# Mutating a nanobody against CbpM

The target is the chaperone modulatory protein CbpM from Alphaproteobacteria, possibly a single domain of it. The site lies mainly on two helical stretches and mixes hydrophobic and charged side chains.

Target sequence: MTLTEEELIKTISRLTSDRLSDYLAAEIVIPEHSDRGLVYQSIDVARLELACELHEQYDMEADALSMMISLIDQMHGLRAELREVLGAVEAQPEPVRQQMIEVISTARLHRR

Starting nanobody: EVQLVESGGGLVQAGGSLRLSCVASGIGFDFFWSAWYRQPPGNERDWVATIVDVIIAYADSVKGRFTVSRDNAKNTLYLQMNSLEPEDTATYYCWDYDDDIWGQGTLVTVSS

Backbone model:
């Protein structure tokens, strides 16, 4: 789904034009250009909803929100890479798969 | 590869309760940043609730009545809906940020 700024503010009750301006400046969302002006995709709506809720629950302003959302983006990237590794492990013959799983499990035990 | 399947919808009287389930498939999948949306008949899709790790957010219209939770051992996201009102009538969708994918939806009808 694709929303204009007007539709976006109507959809996200806690979002104001001022707050959206802060979030745009902090690059919490980067909208696309269209023949309707700036438009927001489902991913952008989700990021804005999270930003508004963190502000409401924890009084987080745009700079703190930007840092938090950047960490969440990094978690997304790491989880995507892990899924790719697990898929590659699944595709291996059983002896190789068992060896790979053991190495990965040992590495995880040494974290923290 | 990842698929989301909602279930648990149906007809319920006002004041009643329903528990929706969203079951995910896919190697290495877990619910990290996920959401429930709903589409009332003849209307646009509205945000209902989001979970990001331990952060949980709700739309004002459902706050206090709906609860989102997950059980990653079962690859299932839940929406517990209490004190249902006719205005809650909609097709409910689960959505996952990582894959930007939607389920096919489950219809909830709340009669007066």
């Amino acid at each position: 789904m694709t929303l204009t700024e007007e539709e976006l503010i109507k959809t996200i009750s806690r979002l104001t034009s001022d707050r959206l301006s802060d979030y745009l400046a902090a690059e919490i969302v980067i909208p696309e250009h269209s023949d309707r002006g700036l438009v927001y995709q489902s991913i952008d709506v989700a990021r804005l909803e999270l930003a508004c809720e963190l502000h409401e629950q924890y009084d987080m302003e745009a700079d703190a929100l930007s840092m938090m959302i950047s960490l969440i983006d990094q978690m997304h990237g790491l989880r995507a890479e892990l899924r790719e590794v697990l898929g590659a492990v699944e595709a291996q013959p059983e002896p190789v798969r068992q060896q790979m799983i053991e190495v990965i499990s040992t590495a995880r035990l040494h974290r923290r | 590869e990842v698929q989301l399947v909602e279930s648990g919808g149906g007809l319920v009287q006002a004041g009643g309760s329903l528990r929706l389930s969203c079951v995910a498939s896919g190697i290495g999948f877990d619910f990290f940043w996920s959401a429930w949306y709903r589409q009332p008949p003849g209307n646009e899709r509205d945000w209902v609730a989001t979970i990001v790790d331990v952060i949980i957010a709700y739309a004002d219209s459902v706050k206090g009545r709906f609860t989102v939770s997950r059980d990653n051992a079962k690859n299932t996201l839940y929406l517990q809906m209490n004190s249902l009102e006719p205005e809650d009538t909609a097709t409910y969708y689960c959505w996952d940020y990582d894959d930007d994918i939607w389920g096919q939806g489950t219809l909830v009808t709340v009669s007066s």

Numbering runs sequentially along each chain, with no antibody scheme. Every structure and verdict here comes from computation, with no experimental measurement behind it. Each mutant is built on, and compared with, the current lead, initially the starting nanobody.

## Mutant 1

Problem: How does W95F, in the binder's CDR3, fare?

Solution: It ranks far worse. W95 packs against target I43 and A46, whereas the mutant finds no reliable pose. The smaller ring may cover this hydrophobic patch too poorly.

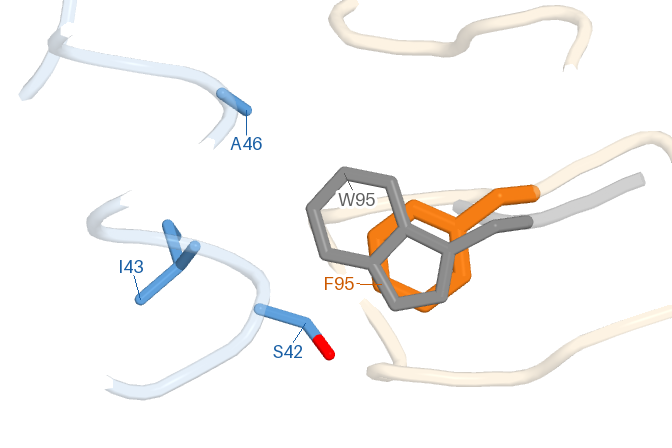
W95F beside target S42, I43 and A46, with the old side chain gray, the new one orange and target residues blue. Throughout, dashed lines are the polar contacts of just the one model drawn; the text counts only contacts that most of the models share.

## Mutant 2

Problem: What does T50R do in CDR2?

Solution: The ranking hardly moves, so T50 stays. Threonine only grazes target E49, while arginine packs against it and forms salt bridges with E49 and E53. Binder V52 loses its packing on target I72, which may offset the gain.

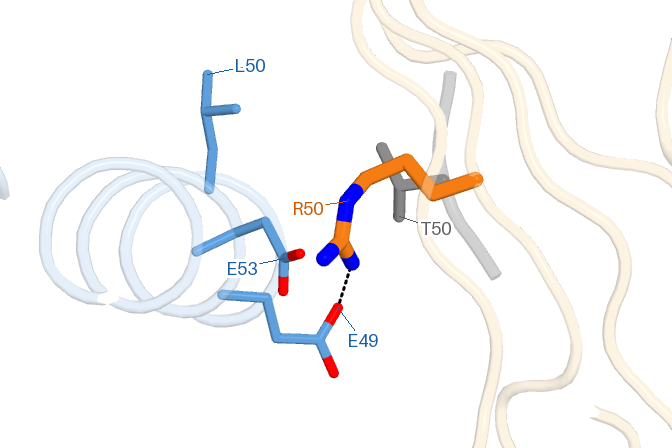
T50R with target E49, L50 and E53.

## Mutant 3

Problem: What follows from D98N, which removes a CDR3 charge?

Solution: The mutant ranks about level with the current lead and is not kept. Asparagine retains the hydrogen bond and packing with target H76 but gives up the salt bridge to R79. Binder D30 also loses its backbone hydrogen bond to R79. The charge at 98 appears dispensable.

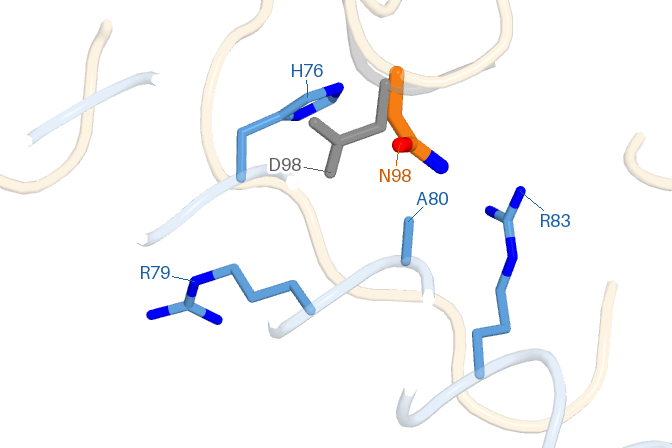
D98N with target H76, R79, A80 and R83.

## Mutant 4

Problem: How does Y97W, a larger ring in CDR3, compare?

Solution: It is far inferior by the score. Y97 packs on target I43 and R47 and hydrogen-bonds to R47; with tryptophan, no dependable pose emerges. The extra bulk or missing hydroxyl could be responsible.

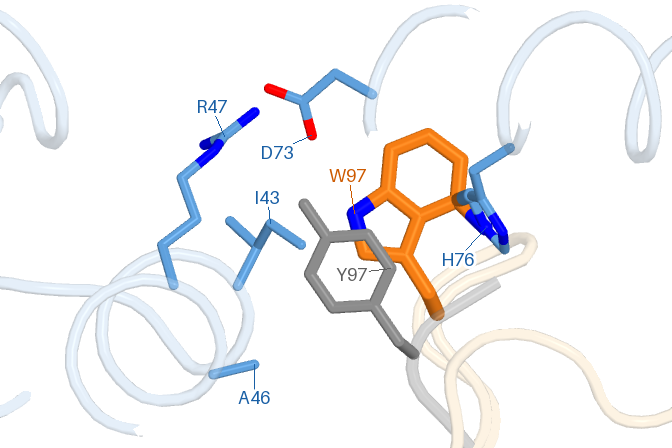
Y97W with target I43, A46, R47, D73 and H76.

## Mutant 5

Problem: What is the effect of F32E in CDR1?

Solution: The design ranks much worse. F32 lies against target M75 and R79, and the mutant cannot be placed with confidence. Although glutamate could in principle pair with R79, this spot seems to need a nonpolar surface.

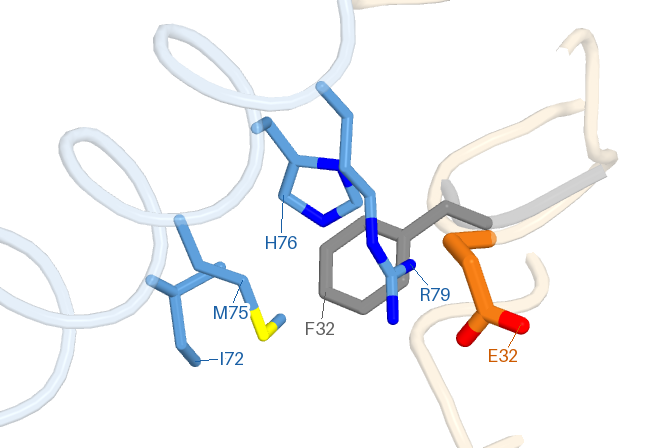
F32E with target I72, M75, H76 and R79.

## Mutant 6

Problem: Where does W95Y in CDR3 rank?

Solution: It ranks far worse than the current lead. No credible pose replaces the one in which W95 meets target I43 and A46. Both single-ring replacements fall short, suggesting that tryptophan's broad surface matters.

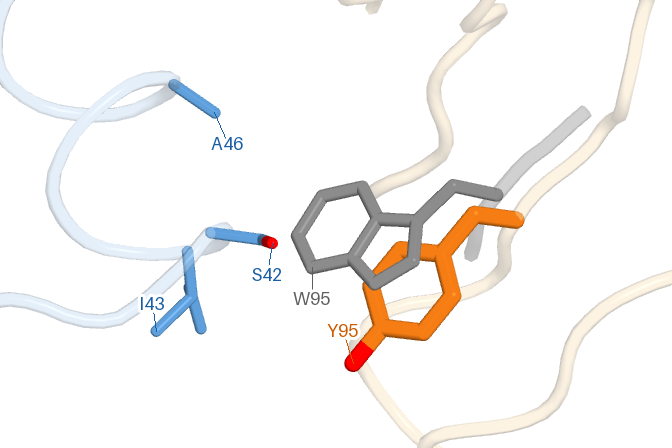
W95Y with target S42, I43 and A46.

## Mutant 7

Problem: What happens with Y97R in CDR3?

Solution: By the score, the mutant is greatly inferior. Its pose is uncertain, leaving no clear counterpart to tyrosine's contacts with target I43 and R47. Arginine removes the ring and puts a positive charge near R47, both plausible costs.

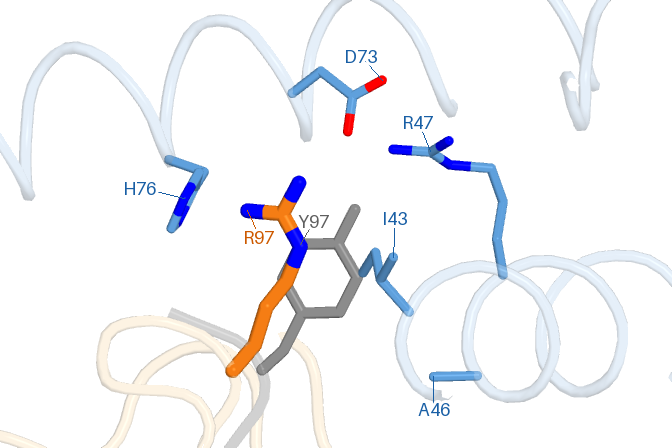
Y97R with target I43, A46, R47, D73 and H76.

## Mutant 8

Problem: How does the aliphatic CDR3 mutation Y97L perform?

Solution: It ranks far worse, without a reliable pose. Leucine might pack on target I43 but cannot supply a side-chain hydrogen bond to R47. Taken together, the replacements suggest that this position needs tyrosine's particular shape and hydroxyl.

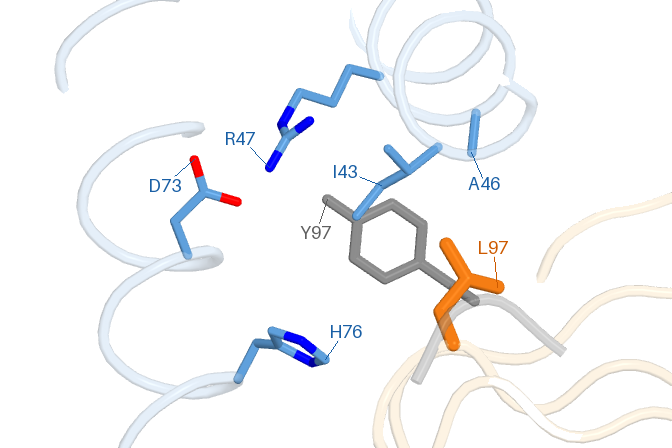
Y97L with target I43, A46, R47, D73 and H76.

## Mutant 9

Problem: What comes of I56K in CDR2?

Solution: The ranking is essentially unchanged, and I56 stays. Both residues make a backbone hydrogen bond to target Q57. Neither side chain makes a contact of its own, which probably explains the tolerance.

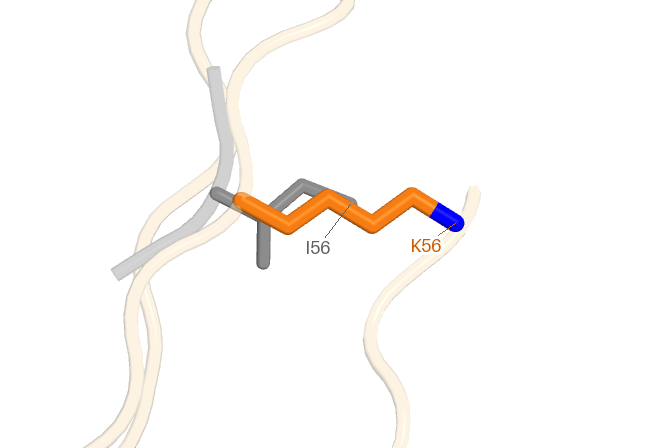
I56K, with no target residue near enough to draw.

## Mutant 10

Problem: How does D98E, a longer acid in CDR3, compare?

Solution: It ranks worse. D98 engages target H76 and R79, but glutamate yields no trustworthy pose. Since neutral asparagine is tolerated, keeping the charge seems less important than how the side chain fits against H76.

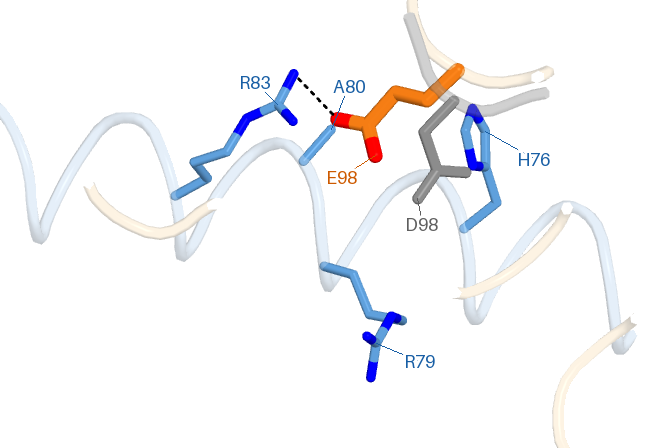
D98E with target H76, R79, A80 and R83.

## Mutant 11

Problem: What does D98Y do at the same position?

Solution: It ranks better and becomes the current lead. Tyrosine gives up the R79 salt bridge and H76 hydrogen bond, but packs on target D73 and H76 and hydrogen-bonds to D73, including its backbone. A ring tipped with a hydroxyl seems well suited to spanning these residues.

CDR1 contacts shift too. Binder G28 gains a backbone hydrogen bond to target R83, D30 packs on R83, and F32 reaches H76. Meanwhile, binder I27 leaves target L86 and E90, and D30 loses its backbone hydrogen bond to R79.

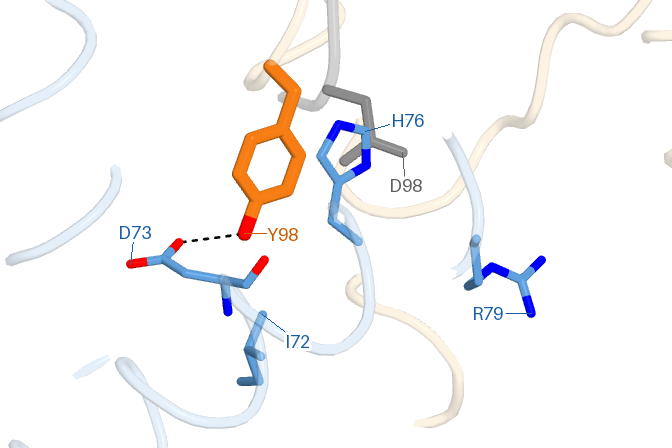
D98Y with target I72, D73, H76 and R79.

## Mutant 12

Problem: With Y98 in place, how does W33F in CDR1 fare?

Solution: The mutant is far inferior by the score and has no convincing pose. W33 touches target A46, R47, L50 and I72, spanning both helical stretches. Phenylalanine is probably too small to do the same.

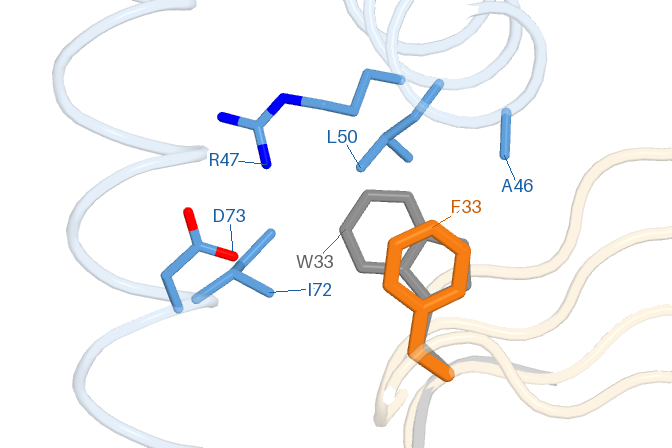
W33F laid onto the earlier design's pose, with target A46, R47, L50, I72 and D73.

## Mutant 13

Problem: What results from Y98H in CDR3?

Solution: It ranks much worse. Histidine loses target D73, instead hydrogen-bonding to H76 and R83 and packing on those two and A80. Binder Y97 trades packing on A46 for H76, and D30 stops packing on R83. The new contacts apparently cannot make up for tyrosine's reach to D73.

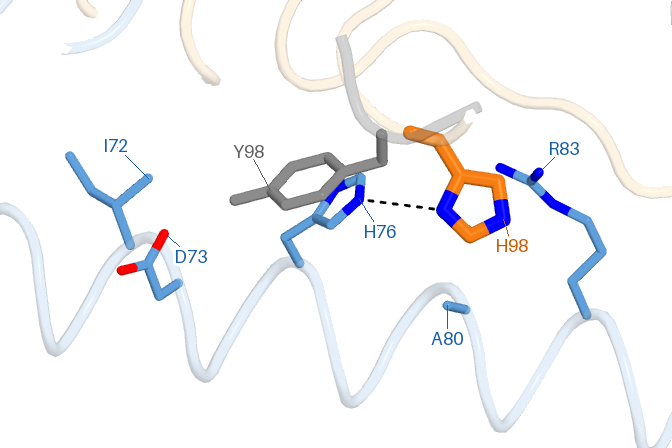
Y98H with target I72, D73, H76, A80 and R83.

## Mutant 14

Problem: How does D30N, which removes a CDR1 charge, rank?

Solution: By the score it is far inferior. In the current lead, D30 forms salt bridges with target R79 and R83 and packs on R83. Asparagine only packs on R79, and binder F32 loses H76. This charge seems important, unlike the one originally at 98.

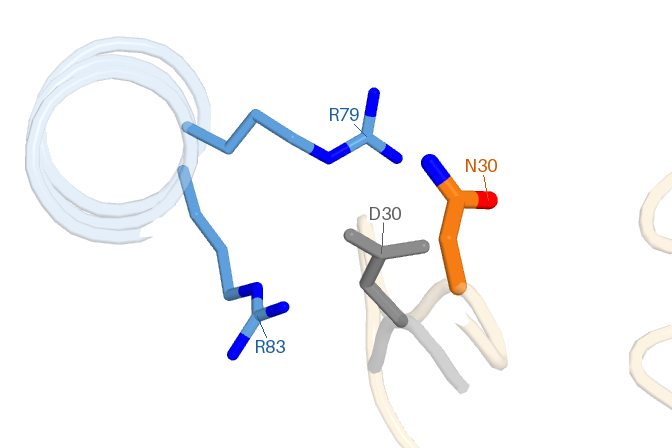
D30N with target R79 and R83.

## Mutant 15

Problem: What does T50R in CDR2 do alongside Y98?

Solution: It ranks better, making T50R/D98Y the current lead. T50 has no consistent target contact here, and R50 only brushes target E49 and E53. A positive charge near these acids may help, but such light contacts do not explain the gain. The same mutation is neutral alongside D98, so its value appears to depend on context.

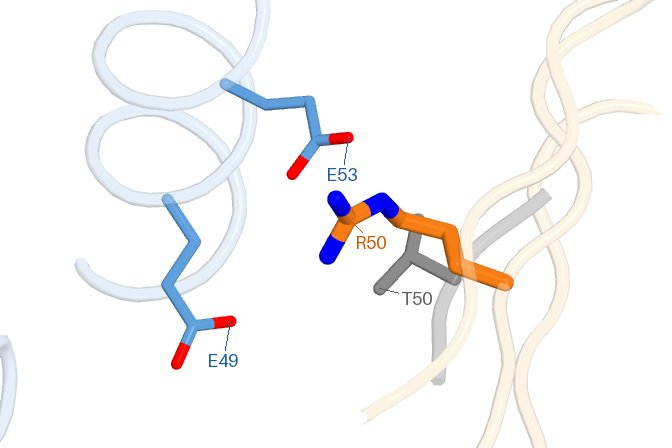
T50R with target E49 and E53.

## Mutant 16

Problem: What is the outcome of V52Y in CDR2?

Solution: The design ranks far worse and lacks a dependable pose. V52 nestles against target L50 and I72. Tyrosine is much larger and carries a polar tip, so it probably crowds this hydrophobic spot.

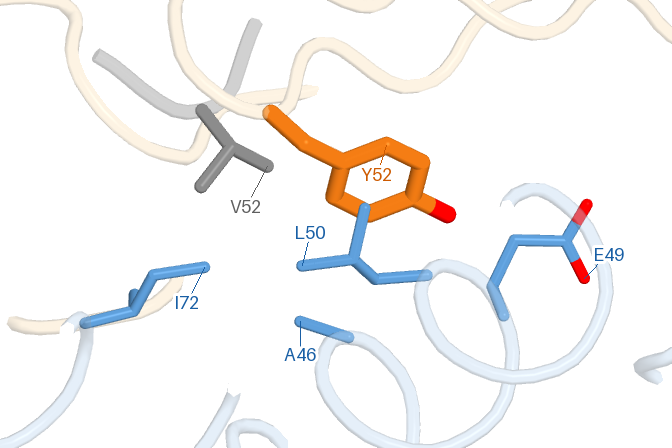
V52Y with target A46, E49, L50 and I72.

## Mutant 17

Problem: How does W33F in CDR1 fare on the T50R/D98Y lead?

Solution: Again it is far inferior by the score. W33 still covers target A46, R47, L50 and I72, while the mutant has no reliable placement. The same result in two backgrounds supports a need for the larger ring.

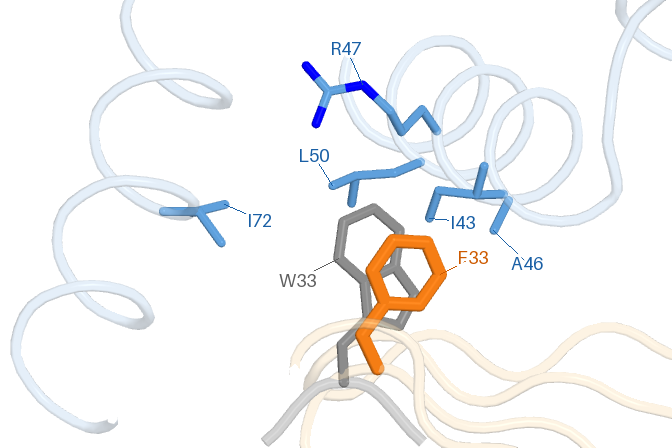
W33F with target I43, A46, R47, L50 and I72.

## Mutant 18

Problem: Where does W95F in CDR3 rank on this lead?

Solution: It ranks worse. This time there is a pose, with F95 against target S42 where W95 packs on A46. Binder W33 and Y98 gain packing on target I43, and D100 hydrogen-bonds to the backbone of M1. However, binder V52 loses L50, and Y97 loses both its packing and its hydrogen bond with R47. Tryptophan may help hold these other side chains in position.

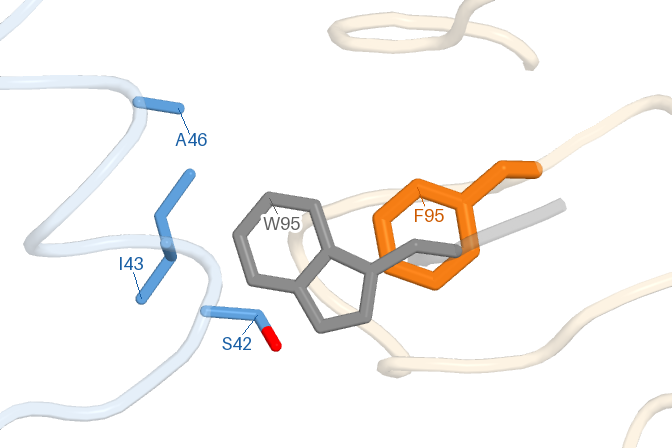
W95F with target S42, I43 and A46.

## What this target wants

The best design carries T50R/D98Y. It ranks far better than the starting nanobody, and its predicted interface is moderately confident.

Final sequence: EVQLVESGGGLVQAGGSLRLSCVASGIGFDFFWSAWYRQPPGNERDWVARIVDVIIAYADSVKGRFTVSRDNAKNTLYLQMNSLEPEDTATYYCWDYYDDIWGQGTLVTVSS

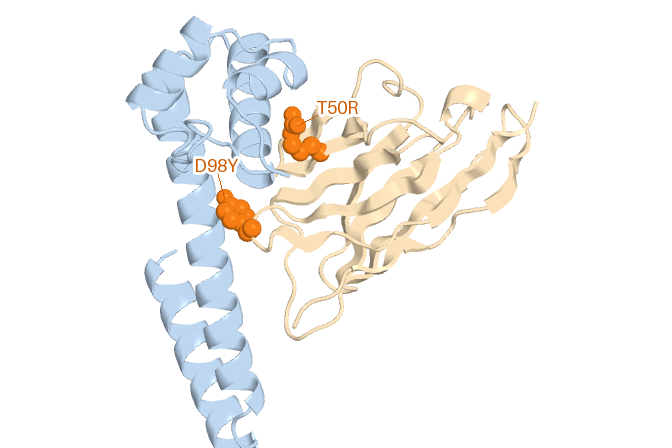
The final complex, with the target pale blue, the binder pale orange and the side chains that differ from the start as orange spheres.

The predictions favor an aromatic core fitted closely to the two helical stretches. Binder W33 covers target A46, R47, L50 and I72, while W95 sits on A46 and F32 lies against I72, M75, H76 and R79. Compact V52 adds hydrophobic packing on L50 and I72. Tyrosine is preferred at two binder positions where packing and hydrogen bonding go together: 97, facing target I43, A46 and R47, and 98, facing D73 and H76.

Around that core, the predictions favor an acid at binder 30, by target R79 and R83. Arginine at binder 50, near target E49 and E53, helps only in the design that already has Y98. Binder 56 tolerates lysine in the starting design.

They disfavor smaller rings at binder 33 or 95, a bulky ring at 52, an acid at 32 and loss of the charge at 30. Tryptophan, arginine and leucine at 97 are also to be avoided, as are glutamate and histidine at 98.